# Shaping an antibody against Q9YH85

The target, from the protein with UniProt accession Q9YH85: ASCIVSGYGHYLTFDGFSFDFQSSCALVLCTTIHGACERSDTFPTFTVTVTAKNEDRDTSLACVVKQVEVEVFNYYIVIHRAYKYTVMINNERLYLPLKLGQGKVNIFAFGFHIVVETDFGLKVVYDWKTFLSVTIPRSFQNLTYGLCGRYNGNPDDDLVAAGGTPRFGVTDFVQSWAKRDTFCR

The starting antibody Fv: VH: QVQLVQSGAEVKKPGSSVKVSCKASGGTFSSYWMSWVRQAPGQGLEWIGGIIPIFDTANYNAKFQGRVTITVDKSTTTAYMELSSLRSEDTAVYFCAREYGDSYYYGMDVWGQGTTVTVSS VL: DIQMTQSPSSLSASVGDRVTITCKASQSISSYVAWYQQKPGKAPKFLIYAASSLQSGVPDRFSGSGSGTDFTLTISSLQPEDFATYFCQQSYDSPYTFGQGTKLEIK

A model of the two together, with the target as the first chain:
């Protein structure tokens, strides 16, 4: 299943629920880590985080995907739109293509996009502008949290806040998945 | 091994539309980026747009935005390009081409045979 | 849009000659350049990706070089089947753009 972020803050969850929200916060799209007791040795752990930015340079405000972060295995991967065709891996900037851990993670360019693939089927695709997609295999059903929802076939329960219950609709849901960084809206 | 076979030549009147098909065989269709490129007589190559079938997401050259629609049918492994409001300057050979997304290659490595579209009164 | 400017636009050469075709990008595009060969009535044939890497099945008399804005395709010893039109293409940013082509003719 795929979760999609597209221009102007449009989100489509794994279960097909869509919502709009504009935020400059670093937001957790999809994570297998939820609370201290959610770790499992049976499945790989990962987190995908998106940061959007209002781009008011020349024309009108636009919401772009500024940065994508992928935490998987022992790698912290940062993809920033200002540094096209490079990534930061554990604080070191590297040029594409990359093969990490003898193929556990592959990072490469494809058709105006950067692709991050793992050996367990996580696939992150980003066009350096407004489009981001996260794809996970069916083995992660009911194992994920975040803005992409629960992946349980029910779009009506996708708005689960980080504290485990929905509050005040889309705004509270999105803000509950913001990382603890500071002055963002 | 991978082949792209396009639909046959078309003669059209100005103001009408044309829809060109591109059937893929071999390989994994969902991993292709399918592009459309045209070539007017005696001219160079011009990228029209492309689509990634697994995401059903099309990207267009702004020059054609509003007149072109690129789609795929995954069940038949076929890509389509429809160009509307045809003008005489749209007379060209239209190619489909693929870029394969699980490699580190940056280019269109398999091309269809081309479809001649002639727009005349 | 990134413009790709090829030179020369045409060139005459003999079998056995070494030829060089250049392509200049309107901005830095790192090494995101492909080269294609096209014969009359045929689809383009993919030769070189990433500025300098040969596609599988392409003879080693073809080579590519360059990074940034200036790129070169070289054919070290022309063969009769090499007389064609050659295009460069940037894959750095949308839309993909091609050079105007270089027609290589037999002398």
């Amino acid at each position: 299943a795929s979760c999609i972020v597209s221009g102007y803050g449009h989100y489509l969850t794994f279960d097909g629920f869509s919502f709009d929200f504009q935020s400059s916060c670093a937001l957790v799209l999809c994570t297998t880590i939820h609370g201290a007791c959610e770790r499992s040795d049976t499945f790989p752990t990962f987190t995908v985080t998106v940061t959007a930015k209002n781009e008011d340079r020349d024309t009108s405000l636009a919401c772009v995907v500024k940065q994508v972060e992928v935490e998987v295995f022992n790698y912290y991967i940062v993809i920033h739109r200002a540094y096209k065709y490079t990534v930061m891996i554990n604080n070191e900037r590297l040029y594409l293509p990359l093969k990490l851990g003898q193929g556990k993670v592959n990072i490469f360019a494809f058709g105006f996009h950067i692709v991050v693939e793992t050996d367990f089927g996580l696939k992150v695709v980003y066009d350096w502008k407004t489009f981001l997609s996260v794809t996970i295999p069916r083995s992660f059903q009911n194992l994920t949290y975040g803005l992409c929802g629960r992946y349980n076939g029910n779009p009506d329960d996708d708005l689960v806040a980080a504290g485990g219950t929905p509050r005040f609709g889309v705004t509270d849901f999105v803000q509950s998945w913001a990382k603890r960084d500071t002055f963002c809206r | 091994q991978v082949q792209l076979v396009q639909s046959g030549a078309e003669v059209k009147k100005p103001g009408s539309s044309v829809k060109v098909s591109c059937k893929a065989s071999g390989g994994t269709f969902s991993s292709y980026w399918m592009s459309w490129v045209r070539q007017a007589p005696g001219q160079g190559l011009e990228w029209i747009g492309g689509i990634i079938p697994i995401f059903d997401t099309a990207n267009y050259n702004a020059k054609f935005q509003g007149r072109v629609t690129i789609t795929v049918d995954k069940s038949t492994t076929t890509a389509y390009m429809e160009l509307s409001s045809l003008r005489s300057e749209d007379t060209a050979v239209y190619f489909c081409a693929r870029e394969y997304g699980d490699s580190y290659y940056y280019g269109m490595d398999v091309w269809g045979q081309g479809t001649t579209v002639t727009v005349s009164s | 849009d990134i413009q790709m400017t090829q030179s020369p636009s045409s060139l005459s050469a003999s079998v056995g000659d070494r030829v060089t075709i250049t392509c200049k990008a309107s901005q830095s595009i790192s090494s995101y350049v492909a080269w294609y060969q096209q014969k009359p009535g045929k689809a383009p044939k993919f030769l070189i990706y990433a500025a300098s890497s040969l596609q599988s099945g392409v003879p080693d008399r073809f080579s590519g070089s360059g990074s940034g804005t200036d790129f070169t395709l070289t054919i070290s010893s022309l063969q009769p089947e090499d007389f064609a039109t050659y295009f460069c293409q940037q894959s750095y940013d949308s839309p993909y753009t091609f050079g105007q082509g270089t027609k290589l003719e037999i002398k």

The modelled site centred on a target strand and turn running through Phe108, Ala109, Phe110, Gly111, Phe112 and His113. Around them lay Tyr85, Tyr95, Leu96, Pro97, Val115 and Val125, with charges at Lys84, Glu117 and Lys129.

All structures and binding effects were computed by a model, not measured. Numbering runs sequentially along each chain. Antibody residues are labelled heavy or light, and the rest belong to the target.

## The heavy loops and light CDR3

The first candidate had leucine in place of heavy Glu99 and asparagine in place of light Tyr92. The starting antibody could not be placed reliably, so the old contacts were unknown. The model found binding just as unlikely, and neither substitution was kept.

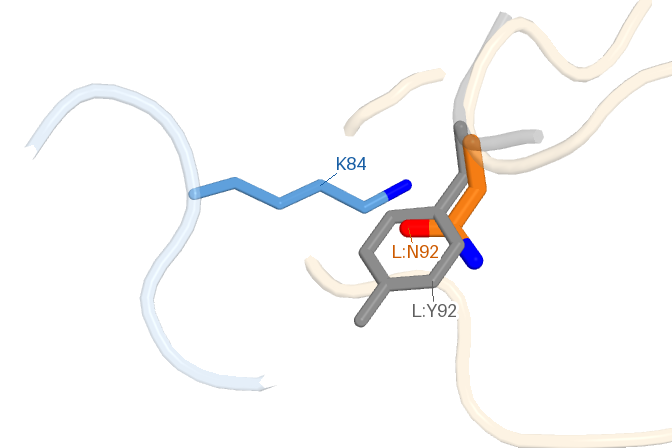
Asparagine in place of light Tyr92 near target Lys84, with the old binder overlaid on the new pose, the old side chain gray, the new orange and the target blue. Throughout, dashed lines are the polar contacts of just the one model drawn; the discussion ignores those that don't recur across predictions.

Next came tyrosine in place of heavy Thr57 and serine in place of heavy Tyr105, again with no known partners. This candidate was more likely to bind, by the model, and became the parent sequence. Its placement remained too uncertain to show why.

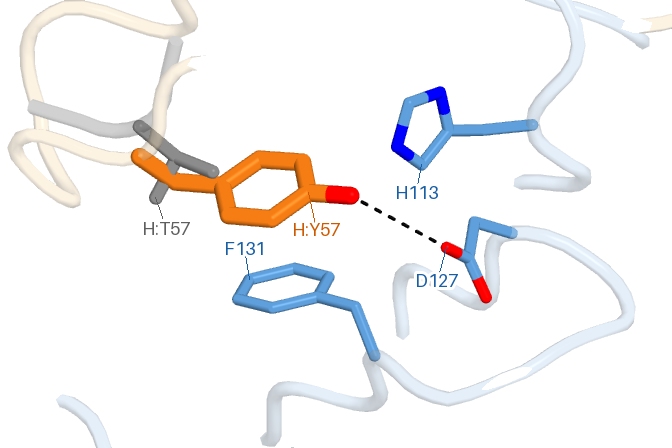
Tyrosine in place of heavy Thr57, with target His113, Asp127 and Phe131.

Valine then went in place of heavy Tyr104, whose contacts were also unresolved. Predicted binding hardly moved, no dependable pose emerged, and the tyrosine stayed.

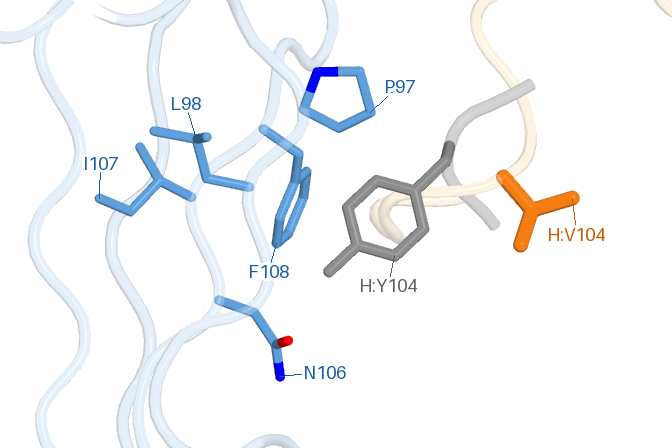
Valine in place of heavy Tyr104, near target Pro97 and Phe108.

The fourth candidate gave the still unplaced parent sequence asparagine in place of heavy Ser35 and arginine in place of heavy Asp102. The model judged it less likely to bind, and it was dropped. Neither substitution could be blamed individually.

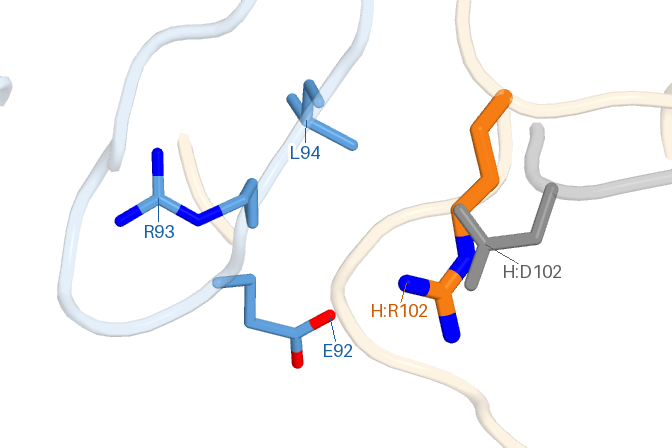
Arginine in place of heavy Asp102, overlaid near target Glu92, Arg93 and Leu94.

The fifth combined phenylalanine in place of heavy Trp33, arginine in place of heavy Asp102 and proline in place of heavy Ser105, none with established contacts. It was far more likely to bind, by the model, and became the parent sequence.

Now there was a pose to read. Heavy Phe33 nestled against the turn from Phe110 to His113, and heavy Pro105 against Tyr85 and Gly111. Heavy Arg102 lay along Pro97 and Phe108, making a backbone-to-backbone hydrogen bond with Ala109. Perhaps the smaller ring fitted the turn while proline stiffened the loop. The credit belonged to the trio, especially as the same arginine had appeared in the preceding setback.

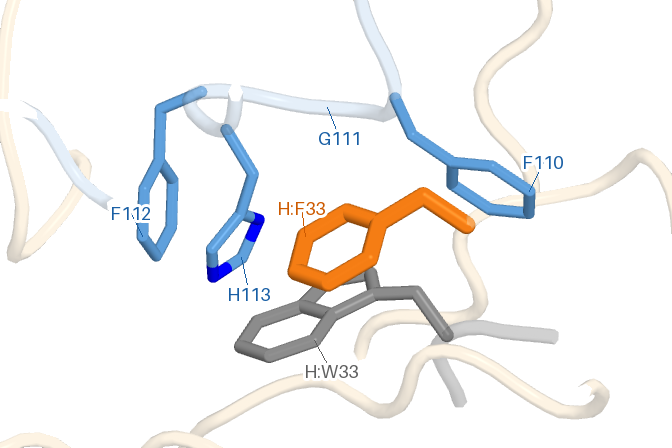
Phenylalanine in place of heavy Trp33, with target Phe110, Gly111, Phe112 and His113.

Then came leucine in place of heavy Arg102 and serine in place of heavy Tyr104. The arginine had held Pro97, Phe108 and Ala109, and the tyrosine had rested on Tyr85. Binding became less likely in the model, so both originals stayed.

The pose shifted, with the leucine keeping only Phe108 and the serine finding no lasting partner. Heavy Phe55 gained contacts, but heavy Ile52 and heavy Pro53 left Phe110. Losing a ring and a backbone bond together plausibly loosened heavy CDR3.

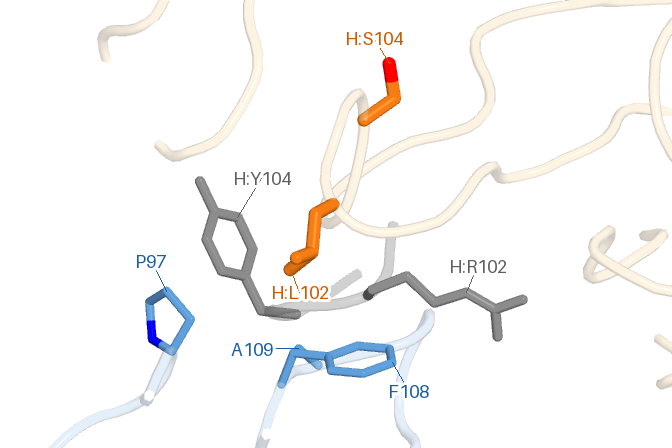
Leucine in place of heavy Arg102 and serine in place of heavy Tyr104, overlaid near target Pro97, Phe108 and Ala109.

## Around the aromatic turn

Light Ser94 touched Phe112 and made a backbone hydrogen bond to Lys129. With asparagine in its place, the antibody was about as likely to bind, by the model, and the parent sequence stood. Both interactions survived, suggesting that neither required serine.

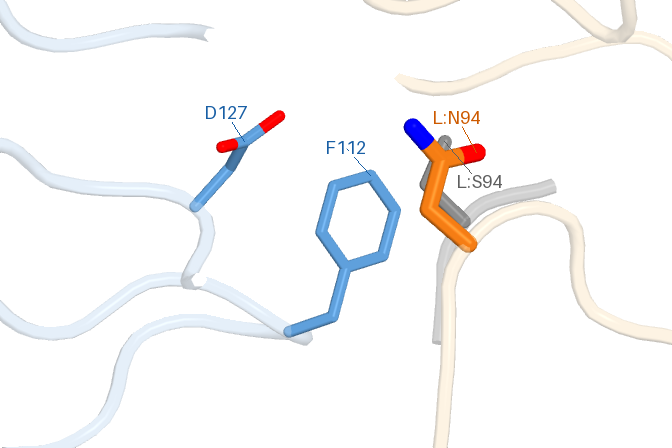
Asparagine in place of light Ser94, with target Phe112 and Asp127.

Another candidate had glycine in place of heavy Asp56, which had no regular target partner. The prediction stayed level, and aspartate remained. Glycine found no partner either, probably explaining the indifference.

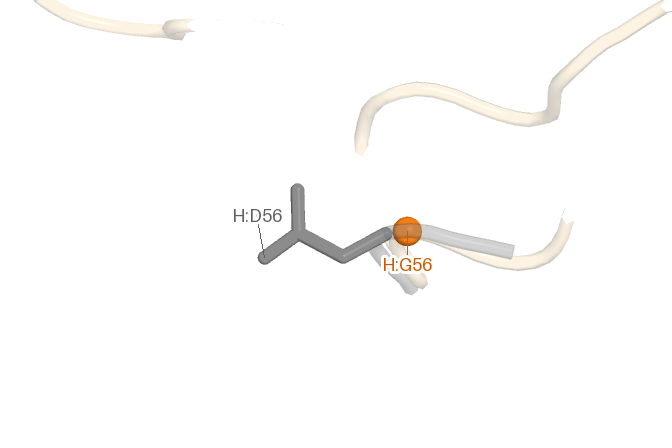
Glycine in place of heavy Asp56, with no target residue close enough to draw.

Aspartate in place of heavy Ser31, which grazed Phe110, was then paired with asparagine in place of light Ser94, beside Phe112 and Lys129. The model rated this candidate more likely to bind, making it the parent sequence.

The aspartate still only grazed Phe110, and the asparagine kept Phe112 but lost Lys129. Elsewhere some packing disappeared, but heavy Arg102 gained a salt bridge to Glu117, and backbone hydrogen bonds joined heavy Ser103 to Ala109 and light Tyr92 to Tyr85. Since asparagine alone had changed little, the aspartate or the pairing may have helped indirectly.

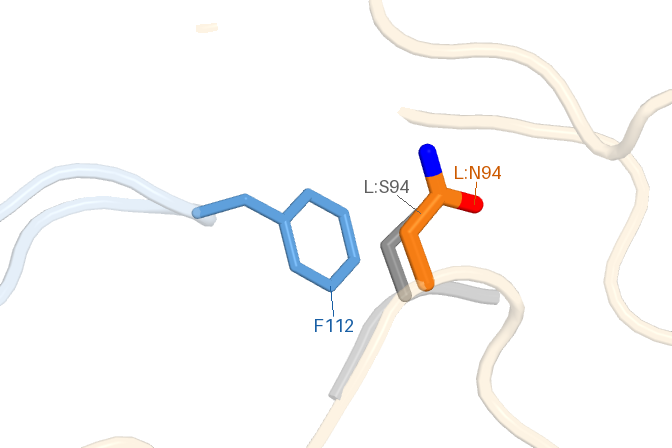
Asparagine in place of light Ser94, overlaid near target Phe112.

## The strands and the rim

The next candidate carried tyrosine in place of heavy Gly27, which lacked steady contact, and glutamate in place of heavy Ile54, which leaned on Phe110. Its modelled chance of binding was essentially unchanged, and it was set aside. The tyrosine engaged nothing. The glutamate formed a salt bridge with Lys123 but approached Glu117, so attraction and repulsion may have cancelled.

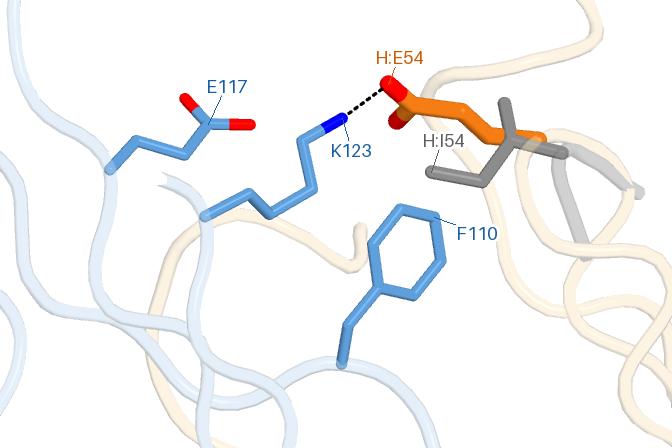
Glutamate in place of heavy Ile54, with target Phe110, Glu117 and Lys123.

Heavy Ser103 was bonded to Ala109 through its backbone. Leucine in its place made binding less likely, by the model, and was discarded. The bond persisted and leucine added packing on Pro97, so the contacts gave no clear explanation. Its bulk may have strained the loop.

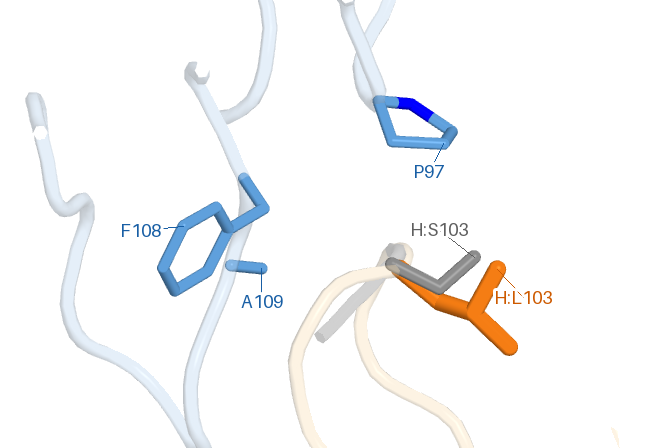
Leucine in place of heavy Ser103, with target Pro97, Phe108 and Ala109.

Tyrosine in place of heavy Gly27, outside the contact surface, was then tested alone. The model saw no real difference, and glycine stayed. The ring again engaged nothing, presumably lying too far away.

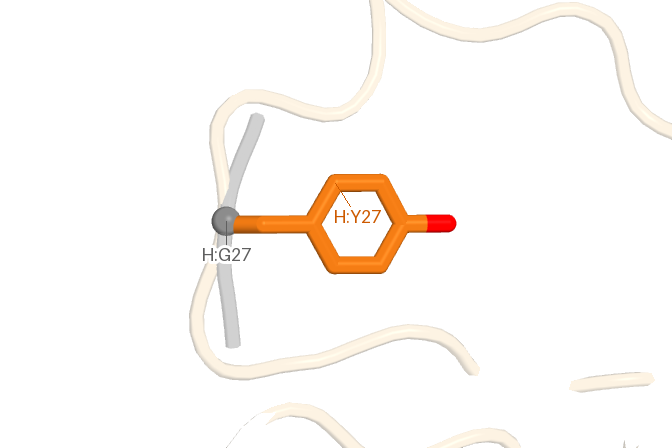
Tyrosine in place of heavy Gly27, with no target residue near enough to show.

Aspartate went in place of light Ser30, another residue without a consistent partner. Binding was predicted to be about as likely, leaving the parent sequence intact. The aspartate merely brushed Tyr95, probably too lightly to matter.

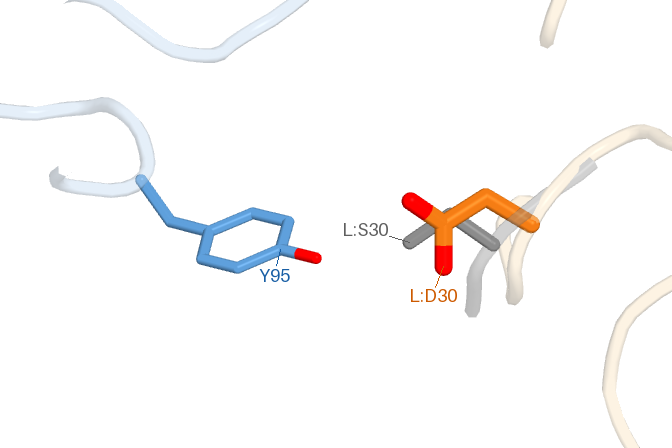
Aspartate in place of light Ser30, with target Tyr95.

That same substitution at the unengaged light Ser30 was also combined with glutamate in place of heavy Ile54, the neighbour of Phe110. The pair was neither more nor less likely to bind, by the model, and was not adopted. This time glutamate kept the Phe110 contact, but it again met both Lys123 and Glu117, consistent with offsetting charges.

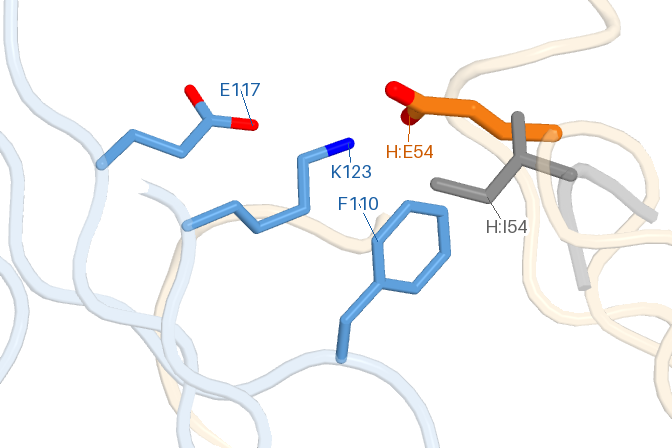
Glutamate in place of heavy Ile54, beside target Phe110, Glu117 and Lys123.

## The whole interface

The best design was the ninth candidate: VH: QVQLVQSGAEVKKPGSSVKVSCKASGGTFSDYFMSWVRQAPGQGLEWIGGIIPIFDYANYNAKFQGRVTITVDKSTTTAYMELSSLRSEDTAVYFCAREYGRSYPYGMDVWGQGTTVTVSS VL: DIQMTQSPSSLSASVGDRVTITCKASQSISSYVAWYQQKPGKAPKFLIYAASSLQSGVPDRFSGSGSGTDFTLTISSLQPEDFATYFCQQSYDNPYTFGQGTKLEIK

It carried Asp31, Phe33, Tyr57, Arg102 and Pro105 on the heavy chain and Asn94 on the light. By the model, it was far more likely to bind than the start, with moderate confidence in its interface.

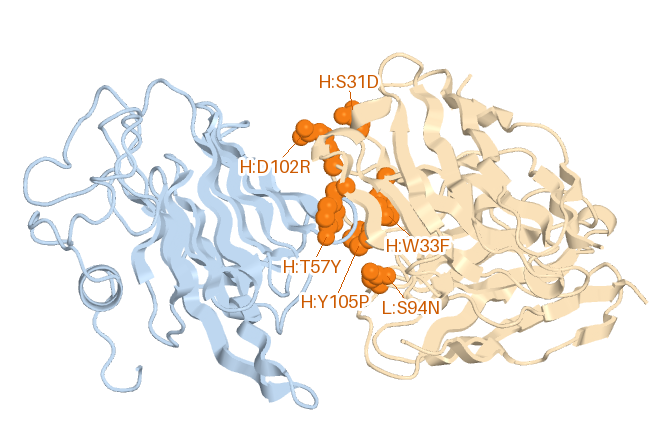
The final complex, with the target pale blue, the binder pale orange and side chains differing from the start as orange spheres.

The predictions favored an aromatic and aliphatic cradle for the target's turn. Heavy Phe33 and heavy Ile52 covered Phe110 and Gly111, while heavy Trp47 and light Tyr96 met Phe112. Heavy Tyr57 rested on His113, and heavy Phe55 on Val115 and Val125.

In heavy CDR3 they favored a long, positive heavy Arg102 reaching Phe108 and Glu117, a small heavy Ser103 pairing backbones with Ala109, an aromatic heavy Tyr104 over Leu96 and Pro97, and a rigid heavy Pro105 against Tyr85. Light Tyr32 and light Tyr92 also met Tyr85, and acidic light Asp93 paired with Lys84. Most of these roles were inferred from the pose rather than tested singly.

The predictions argued against leucine at heavy 103, and against leucine and serine together at heavy 102 and 104. They offered no reward for glutamate at heavy 54, or for the peripheral substitutions tried at heavy 27, heavy 56 and light 30.